Engineer: The target is a cell wall hydrolase SleB domain-containing protein: MPSAQVLAFLLVSLFHANVPASAGAVNATITEFASQSYLNGSLKLSSSQRKELECYTKVIWFEARGESKHGKILVANVVRNRIKFGKPFANTVCDVVYQRNQFAWTREVKKKNAQWKNIVKTNWKTESKQVWDAMNVAISFALLDAPDVTDATHFCTATEKCNFKRVVGRGTYGGHKFYKYLGNK

The starting design is a 65-residue minibinder: MTDEEQEAAIRELMRLADEIAAAGGKPSRSKDEFRRLLHQKRRELPAREFDDLLLELIDRLRASD

Where do they meet?

Analyst: The binder's second and third helices cover a helical stretch of the target bearing V26, T29, I30 and F33. The third also reaches target S42, L43, L143 and L144, while the first touches target L7 and F15. All structures and binding outcomes here are computed, not measured.

Engineer: Call the best design so far the template. In the binder's third helix, L55 rests on target L43. Quick check on L55V: gain, loss, or wash?

Analyst: A large predicted loss, with no reliable bound arrangement. Valine is shorter and less suited to helices, and either could matter. The template stays.

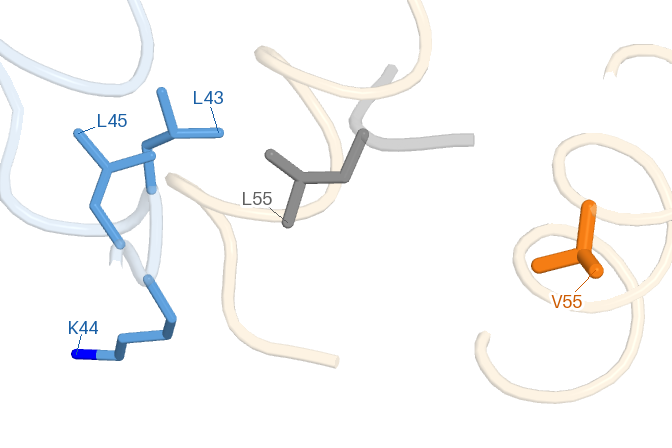
L55V overlaid on the earlier pose near target L43, K44 and L45, with the old side chain gray, the new one orange and target residues blue. Throughout, dashed lines are the polar contacts of just the one model drawn; the description keeps to bonds found in a majority of the models.

Engineer: Binder K41, in the second helix, has no steady contact, L55 touches target L43, and third-helix R62 hydrogen-bonds to the target's L143 backbone. Should we expect K41Q/L55T/R62M to improve the binder?

Analyst: No, expect a steep decline. The binder has no convincing placement. Threonine may repeat valine's problem, but this step cannot separate the replacements.

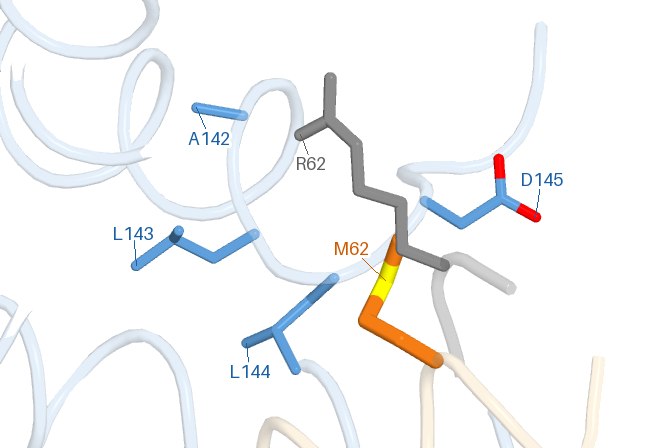
R62M beside target A142, L143, L144 and D145.

Engineer: The binder's first-helix I20 meets target F15, its second-helix L38 meets target F33, and its loop residue L45 has no steady partner. Does I20V/L38S/L45P retain, exceed, or fall short of the template's binding?

Analyst: It falls far short in the prediction, leaving no dependable complex. Serine may strip hydrophobic cover from target F33, though the shorter valine or rigid proline could also hurt.

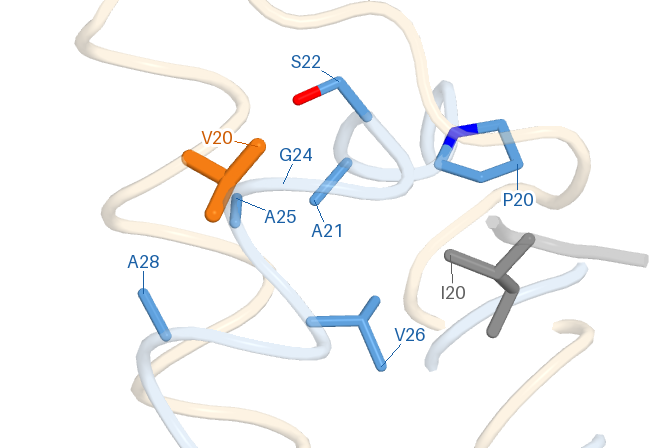
I20V overlaid on the earlier pose, near target residues including A21, A25 and V26.

Engineer: Binder L13, in the first helix, lies against target L7. How does binding shift, if at all, with L13A?

Analyst: Predicted binding shifts sharply upward, and this becomes the template. Alanine makes no steady contact, but the binder repositions: its I20 gains target V26, its L54 gains target A34, and its L55 gains target L45. Removing bulk may let the helices settle better elsewhere.

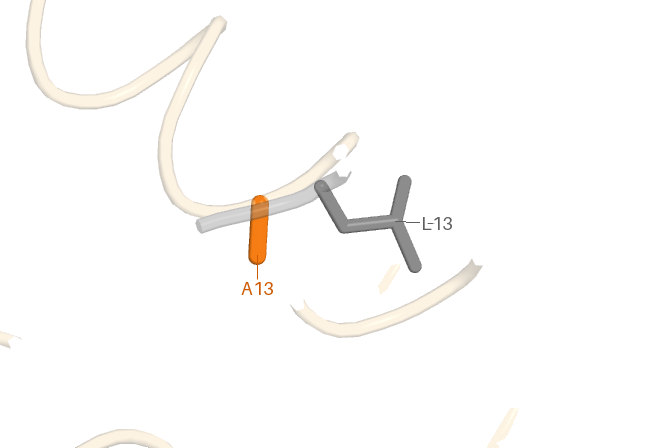
L13A, with the old binder overlaid on the new pose.

Engineer: Binder R35, in the second helix, forms a salt bridge with target E32. Say we introduce R35Y. Gain, loss, or no real change?

Analyst: No real change is predicted. Tyrosine lies against target H16, T29 and F33, perhaps just compensating for the lost charge pair. The template keeps arginine.

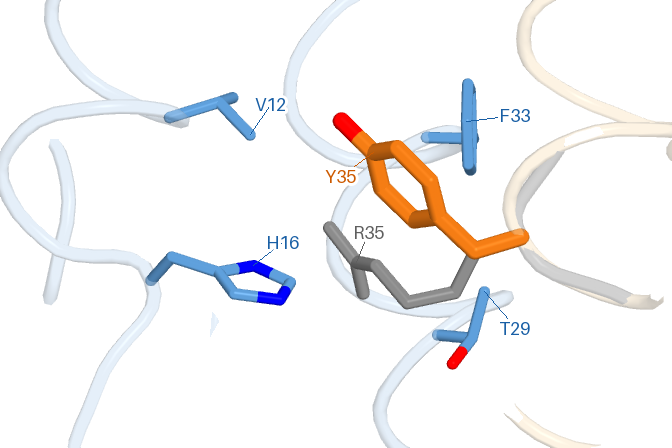
R35Y near target V12, H16, T29 and F33, with the old binder overlaid on the new pose.

Engineer: Binder G24 sits in a loop without steady target contact. Does G24A improve binding, or is it a liability?

Analyst: It's a serious predicted liability. Alanine also finds no partner, and the binder shifts. Its first helix picks up target P2, L10 and L14, while its A17 and I20 leave target V26 and its L54 leaves target A34. The loop may need a backbone shape that favors glycine.

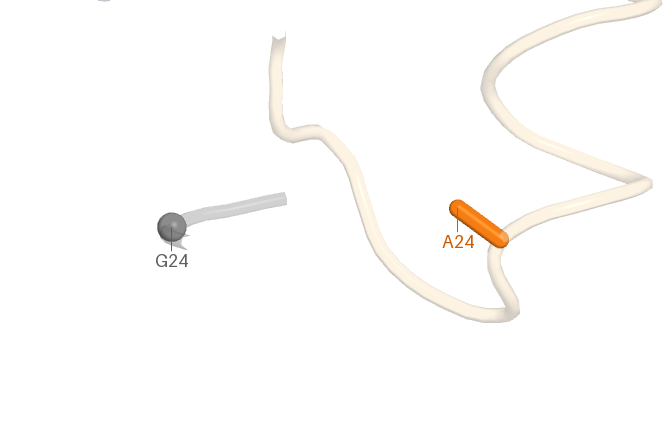
G24A, with the old binder overlaid on the new pose.

Engineer: Binder R35 pairs with target E32, third-helix D52 has no steady partner, and R62 bonds to the target's L143 backbone. R35Y/D52E/R62K: gain, loss, or wash?

Analyst: A predicted gain, and all three enter the template. Y35 contacts target T29 and F33, K62 keeps the backbone hydrogen bond, and E52 remains unengaged. Since R35Y alone is neutral, the benefit presumably involves the other replacements, but the contacts don't show how.

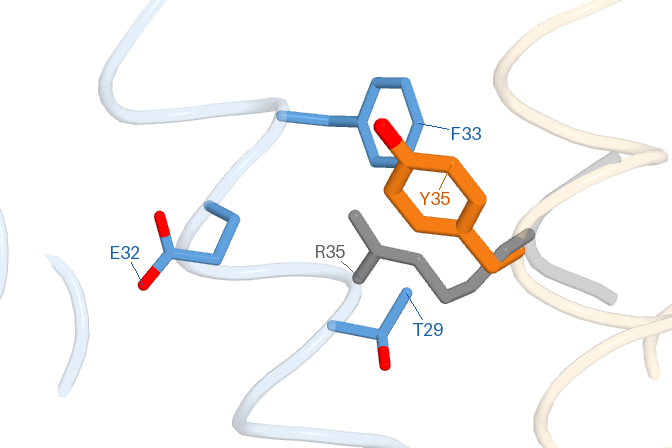
R35Y beside target T29, E32 and F33.

Engineer: Neither binder K41 nor third-helix D59 steadily touches the target. If we introduce K41G/D59N, should we expect improvement?

Analyst: No, expect a large decline, with no trustworthy docking. Glycine could destabilize the second helix, although this step doesn't isolate it.

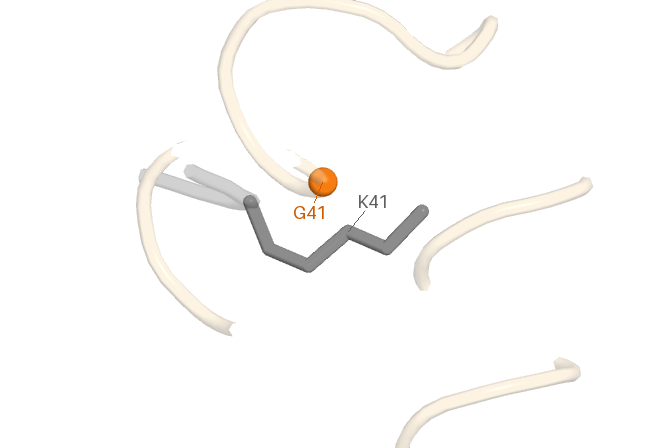
K41G overlaid on the earlier pose.

Engineer: Binder L55 now contacts both L43 and L45 of the target. Does L55V retain, exceed, or fall short of this template's binding?

Analyst: It is predicted to fall short. Valine only grazes target K44 and L45, suggesting that it lacks the reach to cover the two leucines.

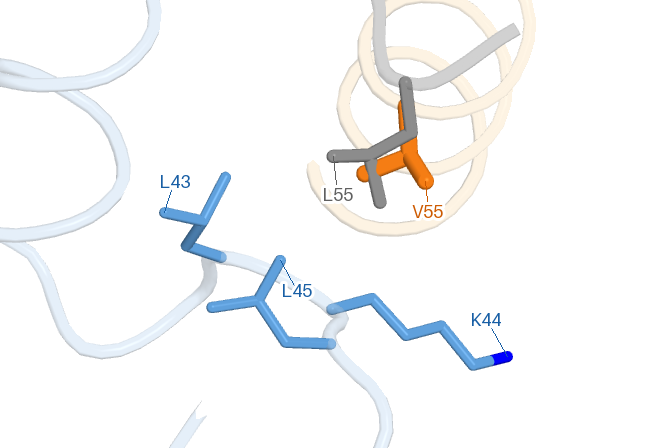
L55V beside target L43, K44 and L45.

Engineer: Starting from those same leucine contacts, how does binding shift with L55F?

Analyst: Sharply downward in the prediction. Phenylalanine meets target L43 and K44 but loses L45. Hydrophobicity alone seems insufficient, and a flat ring probably fits this loop less well than leucine's branched tip.

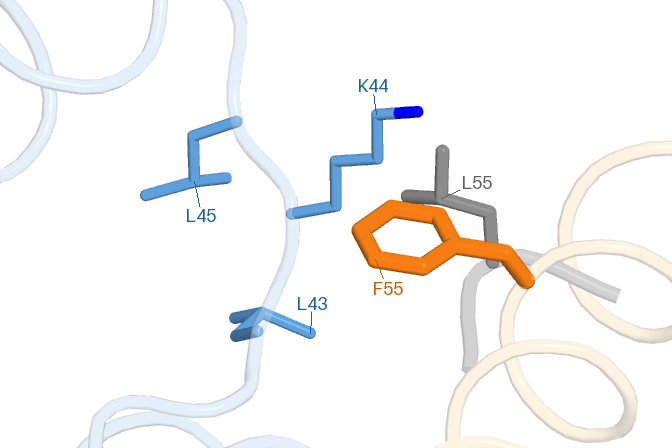
L55F beside target L43, K44 and L45.

Engineer: Binder S64, at the end of the third helix, has no steady contact. Say we make S64A. Gain, loss, or no real change?

Analyst: No real change is expected. Alanine doesn't engage the target either, which probably explains the tolerance. The template keeps serine.

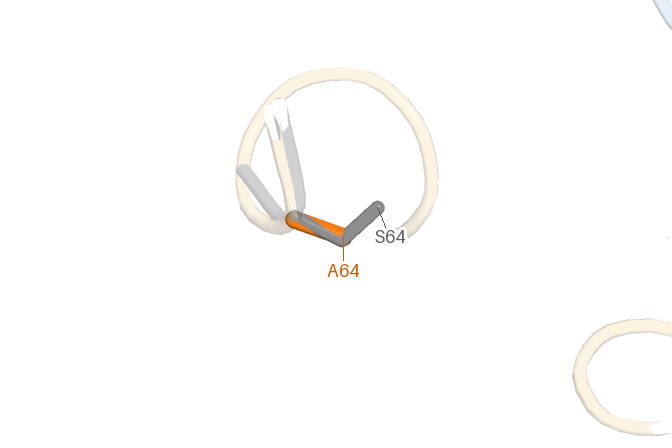
S64A, with the old binder overlaid on the new pose.

Engineer: Across the binder's three helices, A17 touches target V26, H39 touches target F33, and L54 touches target I30, F33 and A34. Is A17L/H39Y/L54W an improvement or a liability?

Analyst: A major predicted liability, with no credible bound position. Every replacement enlarges a side chain already against the target, so crowding is plausible, but none can be singled out.

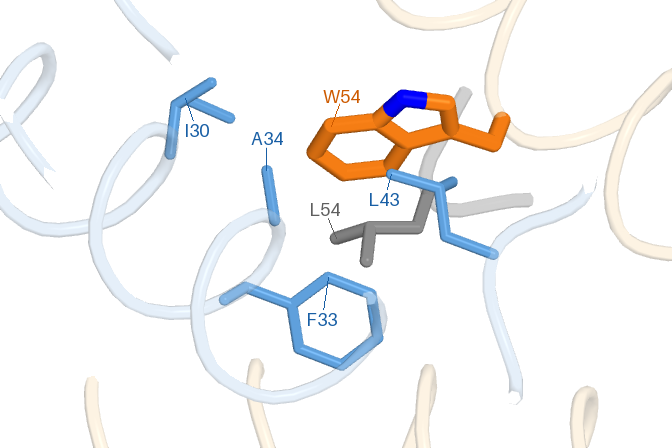
L54W beside target I30, F33, A34 and L43.

Engineer: Binder H39 leans on target F33, and third-helix L57 on target I30. Quick check on H39L/L57S: gain, loss, or wash?

Analyst: A heavy predicted loss, and the binder's placement is uncertain. Serine may leave target I30 exposed or weaken the helical bundle, while leucine may substitute poorly for histidine's ring.

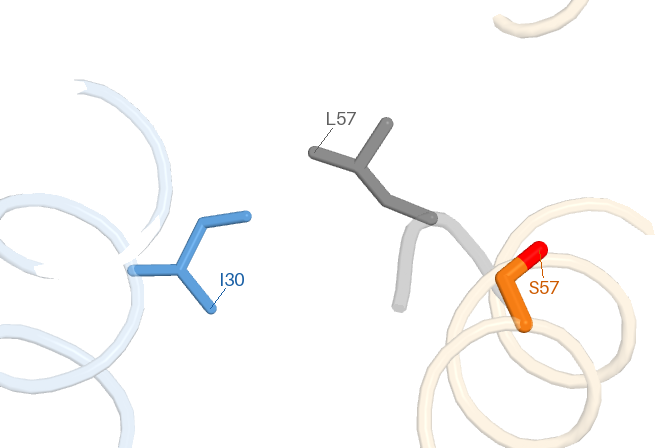
L57S overlaid on the earlier pose beside target I30.

Engineer: Binder D59 has no steady partner. Should we expect D59N alone to help?

Analyst: No, expect no meaningful change, so the template stands. Asparagine also stays out of contact. That points to K41G as the likely cause of the paired replacements' decline.

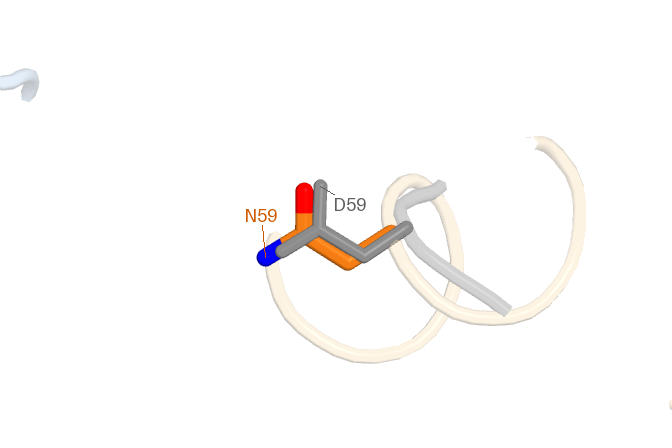
D59N on the binder.

Engineer: The binder's second-helix K31 touches target A25. Its third-helix D51 hydrogen-bonds to target S37 and S42 and rests against S42 and L43. Does K31S/D51G retain, exceed, or fall short of the template's binding?

Analyst: It exceeds it in the prediction and becomes the template. S31 only brushes target A25, and G51 makes faint contact with target S37, S42 and L43. However, binder G25 gains a backbone-to-backbone hydrogen bond with target A25. Smaller side chains may allow a closer approach, though neither replacement earns the credit alone.

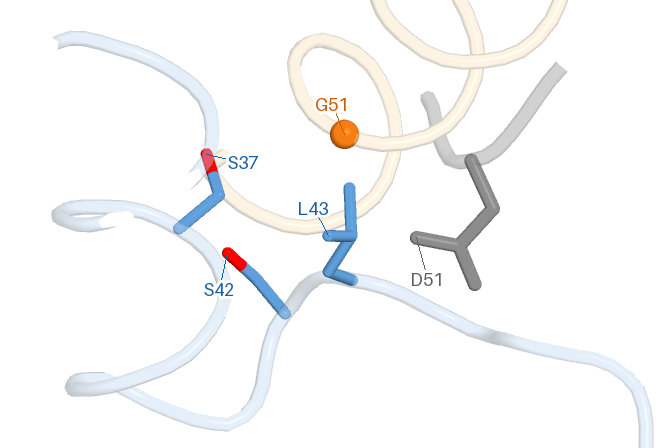
D51G beside target S37, S42 and L43.

Engineer: Binder P27, in a loop, grazes target A25, while binder L55 covers target L43 and L45. How does binding shift with P27N/L55Q?

Analyst: Predicted binding drops steeply. N27 has no steady contact, and Q55 turns to target K44, which binder E52 also meets. The binder's G25 loses its bond to target A25, and its L57 leaves target I30. Polar glutamine probably suits the leucines poorly, and removing proline may loosen the loop.

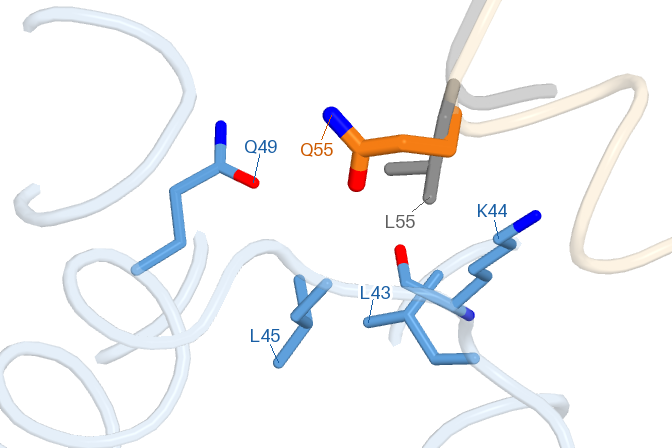
L55Q beside target L43, K44, L45 and Q49.

Engineer: Which design comes out best overall?

Analyst: The one carrying L13A/K31S/R35Y/D51G/D52E/R62K, with a confidently modelled interface and far better predicted binding than the start: MTDEEQEAAIREAMRLADEIAAAGGKPSRSSDEFYRLLHQKRRELPAREFGELLLELIDRLKASD

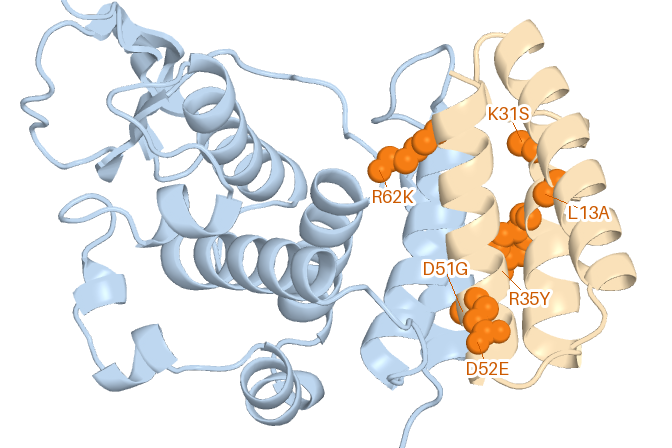
The final complex, with the target pale blue, the binder pale orange and side chains that differ from the start as orange spheres.

Engineer: What does this target want from a binder?

Analyst: The predictions favor hydrophobic cover along the target's helical stretch. Binder Y35, L38, H39, R42, F50 and L54 surround target F33. Binder A17, I20 and F34 cover target V26, and binder F34, L57 and I58 meet target I30. At binder position 55, leucine suits target L43 and L45 better than valine or phenylalanine. Hydrogen bonds complete the interface, from binder G25 to the target's A21 and A25 backbone, from the binder's A47 backbone to target S42, and from binder K62 to the target's L143 backbone.

They also favor small binder residues in particular places: alanine at 13, glycine at 24, and serine at 31 together with glycine at 51. With less certainty, because the replacements come in groups, they argue against glycine at 41, polar residues at 38, 55 or 57, and added bulk across 17, 39 and 54.